Researcher: The binder, a nanobody, covers a surface of strands and a short loop on a PH domain-containing protein from Bacillaceae.

Target sequence: MNVFSYYVITRTIDYSGQLSTEIEKTLILQDDKISSAEKTFPLDTIYDISYKQSINTYKILYLHTNHGVYSFVIKDDPEEWIELIKEKLNNK

Starting nanobody: DVQLVESGGGLVQPGGSLRLSCAASGFVSSIDVMGWFRQAPGKEREFIGSIFVSDLTTFYAVSEKGRFTISRDNSKNTLYLQMNSLRPEDTAVYYCAAKLKDHNSGFGYWGQGTLVTVSS

The predicted pose of the binder on its target:
Amino acid sequence: MNVFSYYVITRTIDYSGQLSTEIEKTLILQDDKISSAEKTFPLDTIYDISYKQSINTYKILYLHTNHGVYSFVIKDDPEEWIELIKEKLNNK
Amino acid sequence: DVQLVESGGGLVQPGGSLRLSCAASGFVSSIDVMGWFRQAPGKEREFIGSIFVSDLTTFYAVSEKGRFTISRDNSKNTLYLQMNSLRPEDTAVYYCAAKLKDHNSGFGYWGQGTLVTVSS
């Protein structure tokens, strides 16, 4: 599968106090890049991909790039998706 | 809010060494990753490397050739950049940056920078 879900958690303060909302978005793996809702990451700029367990069932996926590190809050196990990306990095 | 203050910049001769420091203050418990960037005159800001606060694992940009070492003292909330074998092309303003534990954003907090000049 060339897509992977991530989540944007937005904190808003209103009359009832702090409210958190969770919005689902998509990472899209293509032949030469990974695209998020806000940014494109050319595969030739990505040197590693890792993830760590976070609070509850959330995990954090990290893209390590020539321009810095970018993170995405995820729920699903990313191991298969990471493997697909690493195969494309090896076949560049 | 997180505040970052770099120090340790200055004039150094080619072949010399310099250690930069970045002191973090404010809401430091929210910091996930810290990093070093630099910007030479007329050039885009260049990533040098980063460090995970939780386990001190480092990552360096591929253009980095092993002359720079990133470390962090968690007890002092201070990030370091050790620069060795300095060359004139390393002349730049060096920035410390922090990425919070929030999602999908890159580095959101930046210091004012410290100037490093490498000249004979």
């Amino acid at each position: 599968m060339n897509v992977f879900s991530y989540y944007v958690i937005t904190r808003t303060i209103d009359y009832s106090g702090q409210l958190s909302t969770e919005i689902e978005k998509t990472l899209i793996l293509q032949d030469d890049k990974i695209s998020s809702a806000e940014k494109t990451f050319p595969l030739d700029t990505i040197y590693d991909i890792s993830y760590k367990q976070s609070i509850n069932t959330y995990k954090i996926l990290y893209l390590h790039t020539n321009h810095g590190v970018y993170s995405f809050v995820i729920k699903d196990d990313p191991e298969e998706w990471i493997e697909l990306i690493k195969e494309k990095l090896n076949n560049k | 809010d997180v505040q970052l203050v770099e120090s340790g910049g200055g004039l150094v001769q080619p072949g010399g060494s310099l250690r930069l420091s970045c002191a973090a203050s404010g809401f430091v418990s929210s910091i996930d990753v810290m990093g070093w960037f630099r910007q030479a005159p007329g050039k885009e800001r260049e990533f040098i490397g980063s460090i995970f606060v939780s386990d001190l694992t480092t990552f360096y940009a591929v253009s980095e050739k092993g002359r720079f070492t990133i470390s962090r003292d968690n007890s002092k909330n201070t990030l370091y950049l050790q620069m060795n074998s300095l060359r004139p092309e390393d002349t730049a303003v060096y920035y410390c940056a922090a990425k919070l534990k929030d999602h999908n954003s890159g580095f959101g907090y930046w210091g004012q920078g410290t100037l490093v000049t490498v000249s004979s």

How do they meet?

Modeller: All structures and binding outcomes here are computed predictions, not measurements. Numbering is sequential along each chain. The binder's CDR1 and CDR2 loops cover target Lys52, Tyr62 and His64, while CDR3 lies along target Gly68 to Ser71. In the binder's framework, Phe47 rests on the target's Asn66 to Gly68 loop, and Val62 meets target Tyr47.

Researcher: What happens with D32T and N104D?

Modeller: This mutant ranks far worse than the start. Binder Asp32, in CDR1, originally lies against target Tyr62 and hydrogen-bonds to it, while binder Asn104, in CDR3, only grazes the target. The mutant has no reliable placement, so its contacts cannot explain the drop.

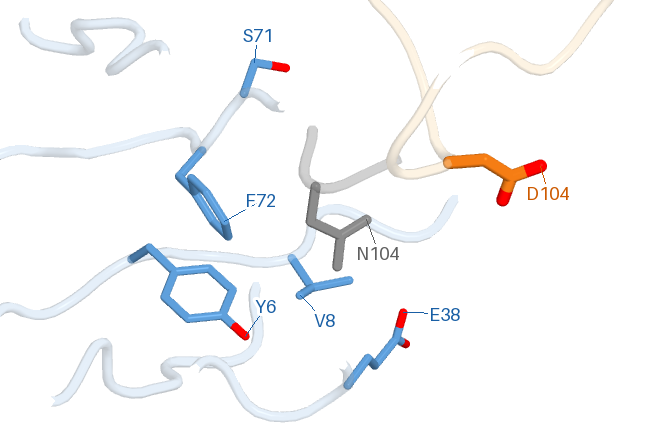
N104D laid onto the starting pose near target Tyr6, Val8, Ser71 and Phe72, with the old side chain gray, the new one orange and target residues blue. Each close-up shows one of several predicted models, with close polar atoms joined by dashes; the text counts only contacts that most of the models share.

Researcher: And K99L, in CDR3?

Modeller: It ranks far better and becomes the running best. Binder Lys99 contacts target Tyr70 and hydrogen-bonds to Ser71, whereas leucine settles against target Val69. Binder Ser105 also gains a backbone-to-backbone hydrogen bond with target Ser71. A nonpolar side chain probably suits the valine and may let CDR3 sit closer to the strand.

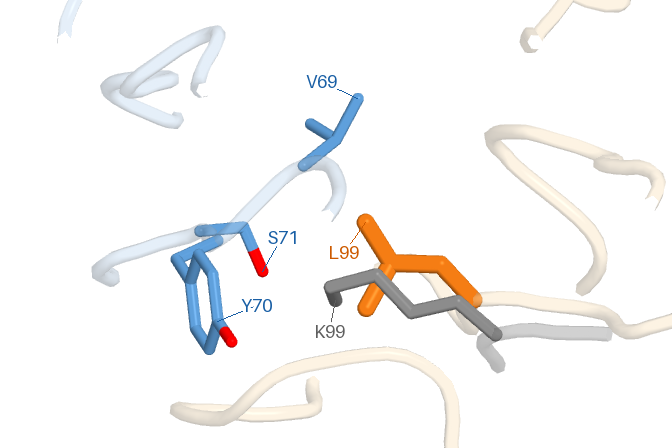
K99L beside target Val69, Tyr70 and Ser71.

Researcher: Keeping K99L, what about D55R with K101R?

Modeller: The pair ranks worse. Binder Asp55, in CDR2, forms a salt bridge with target Lys52, but arginine there finds no lasting partner. Binder position 101 has none before or after, so placing a positive charge near the target lysine is the likelier cause.

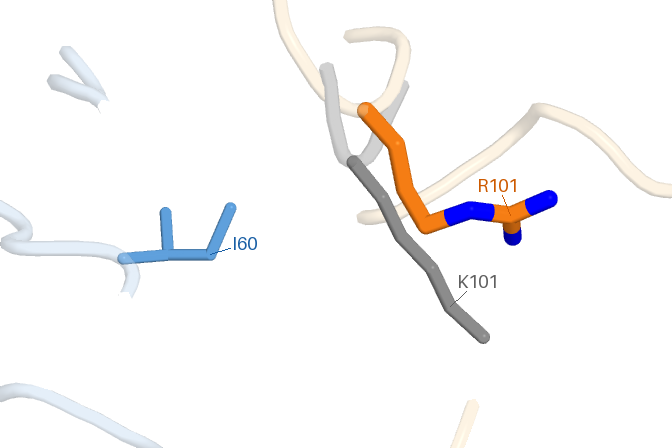
K101R with target Ile60.

Researcher: How about D55Y with D102V?

Modeller: That also ranks worse than the running best. Binder Tyr55 only brushes target Lys52 and cannot form the salt bridge. In CDR3, binder Asp102 skims target Val73, and valine skims Val73 and Arg11, apparently offering little in return.

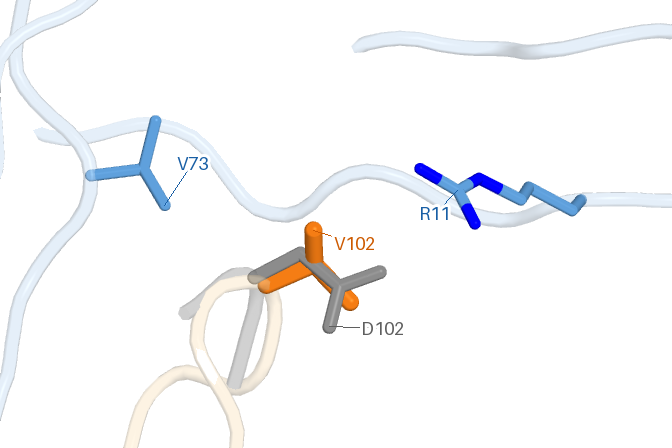
D102V near target Arg11 and Val73.

Researcher: What do D32A and N104L do?

Modeller: Together they rank far worse. Binder Ala32 loses the hydrogen bond to target Tyr62, although binder Val33 now leans on that ring. In the running best, binder Asn104 hydrogen-bonds to the backbone of target Tyr7 and Val73. Leucine's side chain cannot, and lies against target Val8 and Phe72 instead. Binder Ser105 loses its backbone bond too. The new nonpolar contacts seem a poor exchange.

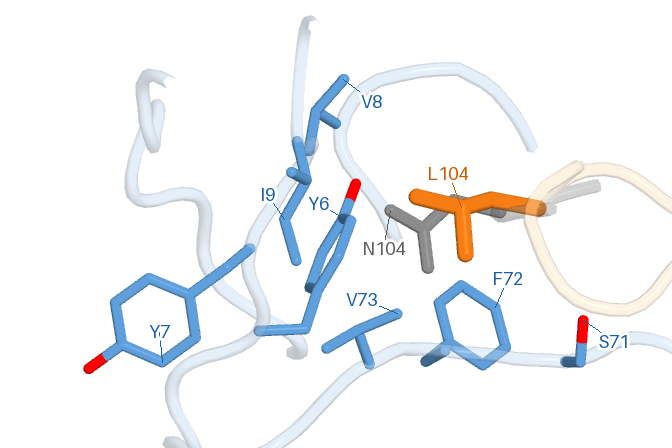
N104L among target Tyr7, Val8, Phe72 and Val73.

Researcher: And D55Q with F107L?

Modeller: This one ranks far worse. It removes the charge that pairs with target Lys52 and the CDR3 ring that rests on target Val69. Either loss could matter, but the modelled complex is too uncertain to show new contacts.

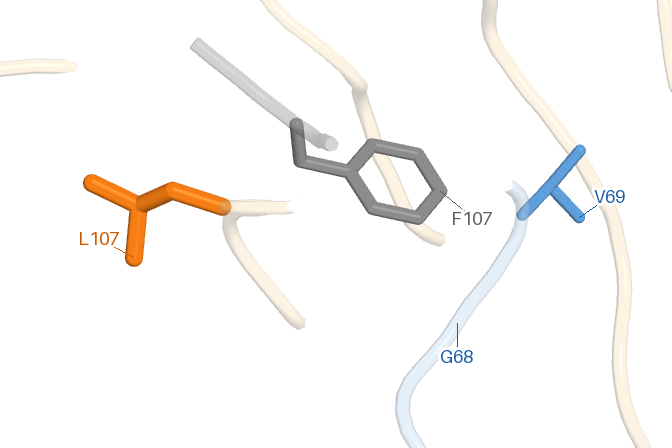
F107L beside target Gly68 and Val69.

Researcher: What about S105T alone?

Modeller: It ranks about the same, so serine stays. Binder Thr105 lightly touches target Val69, Tyr70 and Ser71 without serine's backbone bond to Ser71. That suggests the bond is not essential in itself.

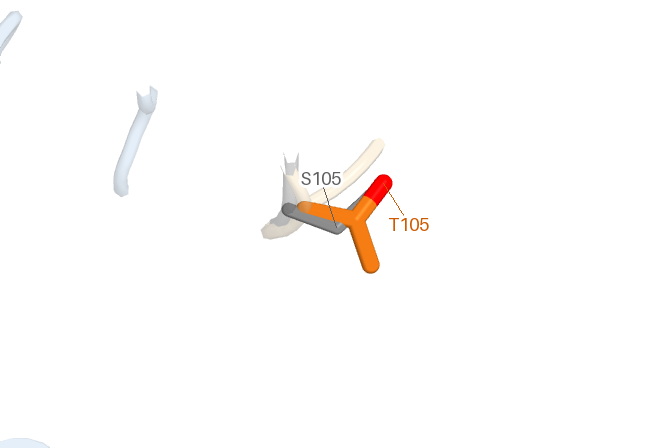
S105T, with no target residue near enough to draw.

Researcher: How does D32W fare with F52M?

Modeller: The mutant ranks far worse. Binder Phe52, in CDR2, normally spreads across target Lys52, Tyr62 and His64, sharing the tyrosine with binder Asp32. Replacing the small acid with a bulky ring, and the flat ring with a flexible chain, may spoil this patch, though no dependable arrangement emerges.

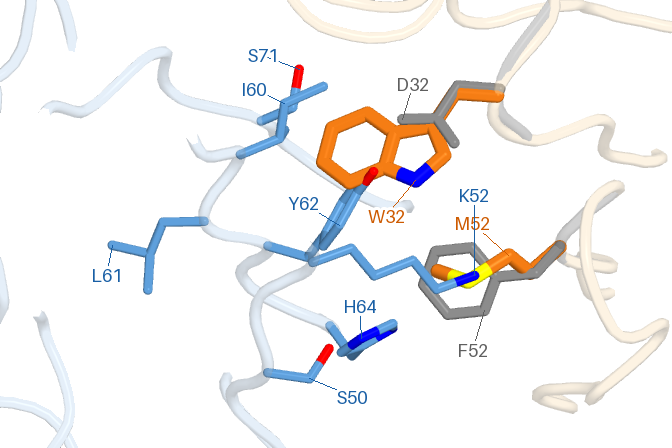
D32W and F52M laid onto the earlier pose, near target Lys52, Tyr62 and His64.

Researcher: And D32M with H103S?

Modeller: They rank worse. Binder Met32 scarcely reaches target Tyr62 and loses the hydrogen bond, and binder Ser105 loses its backbone bond. In CDR3, binder position 103 keeps its backbone hydrogen bond to target Ser71 with either side chain, which points tentatively to D32M.

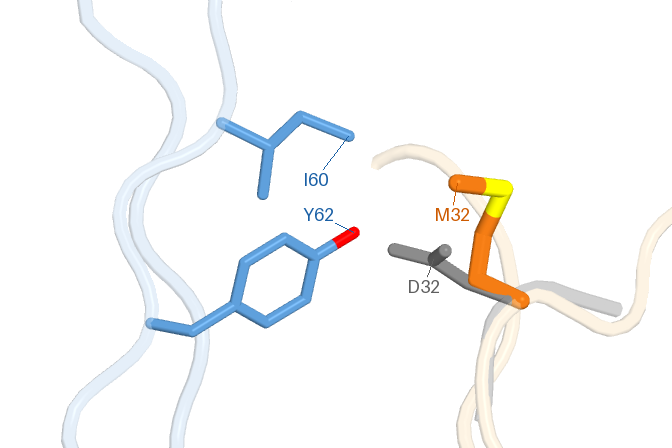
D32M near target Ile60 and Tyr62.

Researcher: What comes of L99F and F107Y?

Modeller: The combination ranks far worse. Both original residues rest on target Val69. Binder Phe99 covers target Gly68 and Val69, but binder Tyr107 holds no stable contact, and the nanobody shifts. Its Phe47 leaves target His67 and Gly68 for Tyr47, which binder Val62 lets go. Binder Val33 and Phe37 pick up target Tyr62 and Asn66, respectively. The larger side chains may not fit the original arrangement.

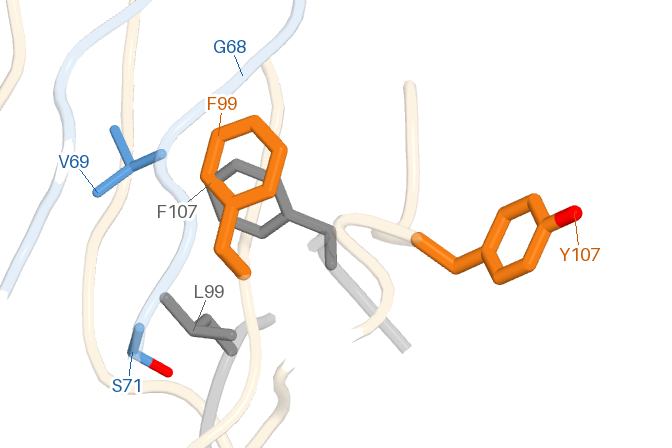
L99F and F107Y with target Gly68, Val69 and Ser71.

Researcher: And L99N with N104M?

Modeller: That ranks far worse too. Binder position 99 turns polar where leucine meets target Val69, and binder position 104 loses the amide that bonds to the target backbone. Both are plausible mismatches, but where this mutant sits is unclear.

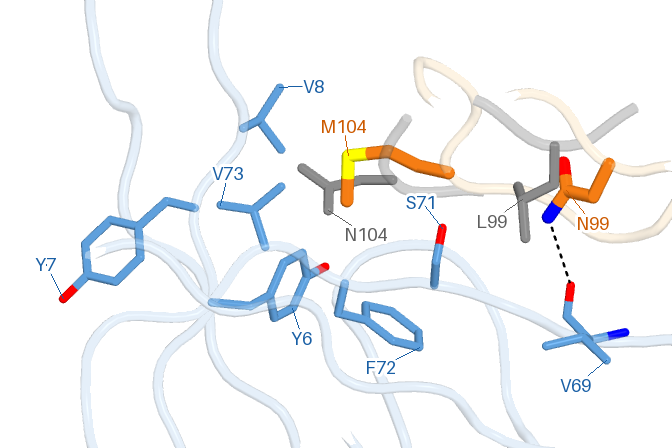
N104M and L99N with target Tyr7, Val69 and Val73.

Researcher: What about D32K with N104H?

Modeller: It ranks far worse than the running best. Lysine reverses the charge beside target Tyr62, and histidine may be unable to copy asparagine's bonds to target Tyr7 and Val73. Without a trustworthy placement, that remains inference.

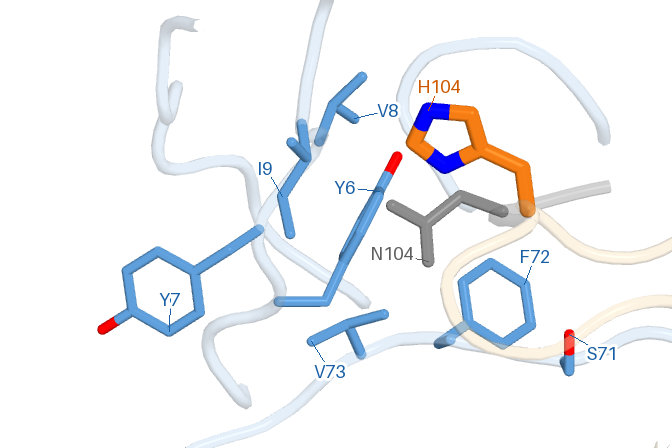
N104H laid onto the earlier pose, near target Tyr7, Val8 and Val73.

Researcher: How do F59Y and N104F compare?

Modeller: They rank worse. At binder position 59, in CDR2, either ring contacts target Tyr47 and His64. Binder Phe104 lies against target Val8, Ile9 and Val73, but asparagine's hydrogen bonds disappear, as does binder Ser105's. Added nonpolar surface again seems not to replace them.

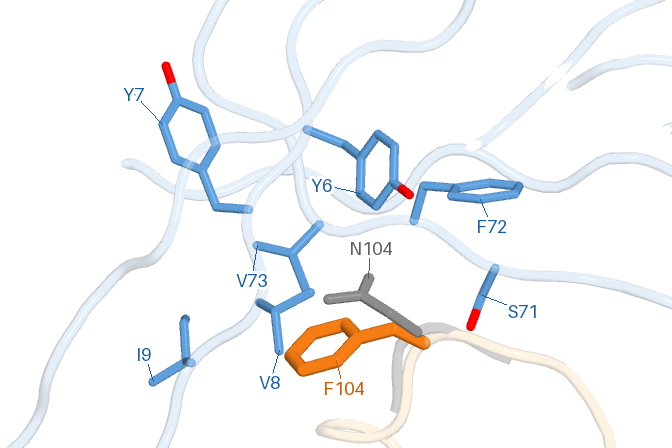
N104F among target Tyr7, Val8, Ile9 and Val73.

Researcher: And F52R with G106M?

Modeller: This pair ranks far worse. Arginine brings positive charge where binder Phe52 meets target Lys52, and methionine adds bulk where binder Gly106, in CDR3, grazes target Val69 and Tyr70. Repulsion or crowding is possible, but the mutant cannot be placed with any certainty.

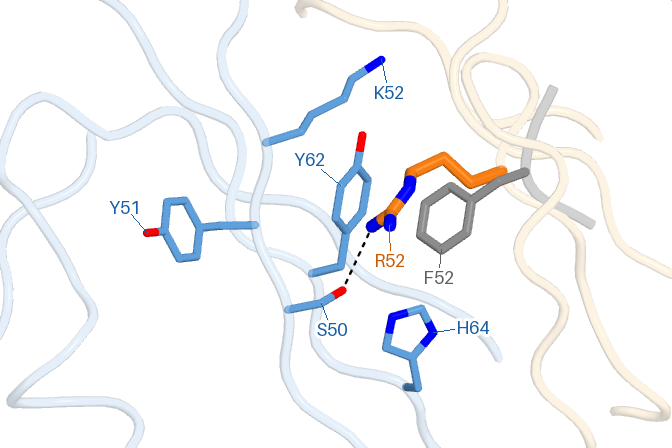
F52R near target Lys52, Tyr62 and His64.

Researcher: What happens with M34E and F59Q?

Modeller: The mutant ranks better, and both substitutions join the running best. Binder Gln59 keeps phenylalanine's contact with target His64 but releases target Tyr47, to which binder Tyr60 now makes a backbone hydrogen bond. Binder Val62 gains contact with target Asn66, and binder Leu99 with target Ser71. Binder position 34, in CDR1, has no persistent target contact either way. The interface may be resettling, but neither substitution can be credited alone.

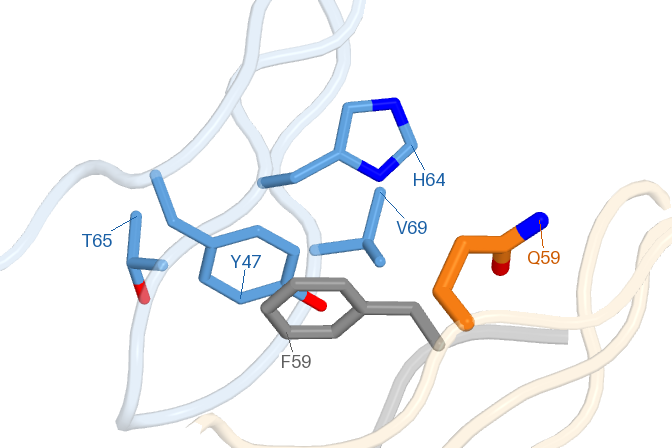
F59Q beside target Tyr47 and His64.

Researcher: From there, what about Q59H with G106F?

Modeller: It ranks worse. Binder His59 keeps target His64 and adds Asp48, binder Phe106 spreads over target His67 to Tyr70 where glycine hardly touches, and binder Ser54 gains a hydrogen bond to target Lys52. However, binder Leu99 comes away from target Val69 and Ser71, and binder Asn104 no longer nestles against target Val73. The new ring may displace more useful CDR3 contacts.

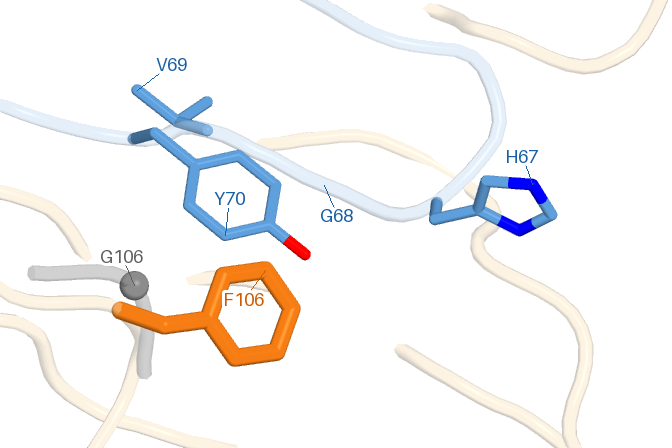
G106F with target His67, Gly68, Val69 and Tyr70.

Researcher: And D102L with S105G?

Modeller: These rank better and are carried forward. Binder Asp102 only skims target Ser54, Ile60 and Val73, whereas leucine sits against target Tyr58 and Val73, plausibly a good nonpolar match. Binder Gly105 keeps the backbone bond to target Ser71, which needs no side chain, while binder Leu99 loses its contact with that serine. The two substitutions' contributions cannot be separated.

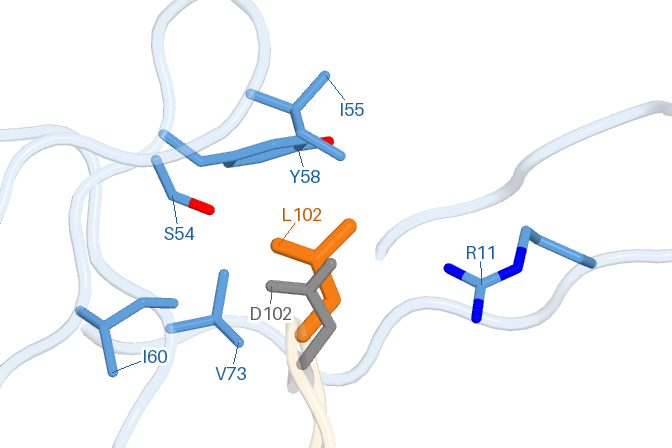
D102L near target Tyr58, Ile60 and Val73.

Researcher: Which design ranks best overall?

Modeller: The one carrying M34E, F59Q, K99L, D102L and S105G. It ranks far better than the start, and its interface is predicted with confidence.

Its sequence: DVQLVESGGGLVQPGGSLRLSCAASGFVSSIDVEGWFRQAPGKEREFIGSIFVSDLTTQYAVSEKGRFTISRDNSKNTLYLQMNSLRPEDTAVYYCAALLKLHNGGFGYWGQGTLVTVSS

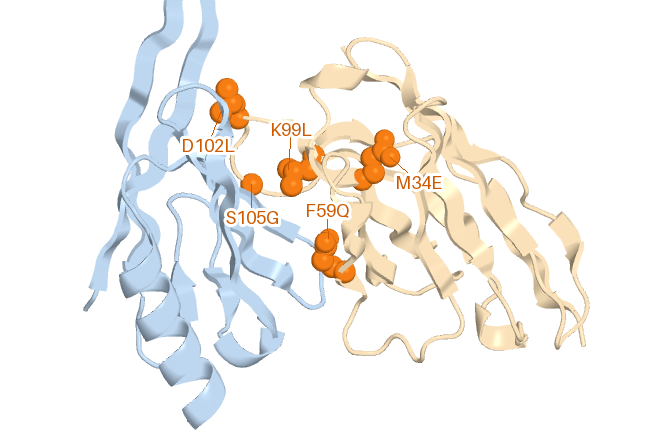
The whole final complex, with the target pale blue, the binder pale orange and side chains that differ from the start as orange spheres.

Researcher: What does this target want from a binder?

Modeller: The predictions favor a CDR3 that combines nonpolar contacts with hydrogen bonds along the target's strands. Leucine at binder position 99 has the clearest support, since it improves the ranking alone. The evidence for most other positions comes from pairs. It favors binder Phe107 on target Val69, binder Leu102 on target Tyr58 and Val73, and binder Asn104 bonding to the backbone of target Tyr7 and Val73. Binder His103 and a small residue at 105 reach target Ser71 through their backbones.

Elsewhere, the predictions favor a short acid at binder position 32 for target Tyr62, phenylalanine at binder 52 across target Tyr62 and His64, and binder Gln59 on that histidine, accompanied by binder Glu34. The binder's framework contributes Phe47 on the target loop, and Tyr60 and Val62 at target Tyr47. Every mutant replacing binder Asp55 ranks worse, although its salt bridge is not among the final design's main contacts.

The changes to avoid in the binder, by these predictions, are positive charge at 32, 52 or 55, trading the hydrogen bonds of Asp32 or Asn104 for nonpolar contact, and extra bulk at 99, 106 and 107 around target Val69.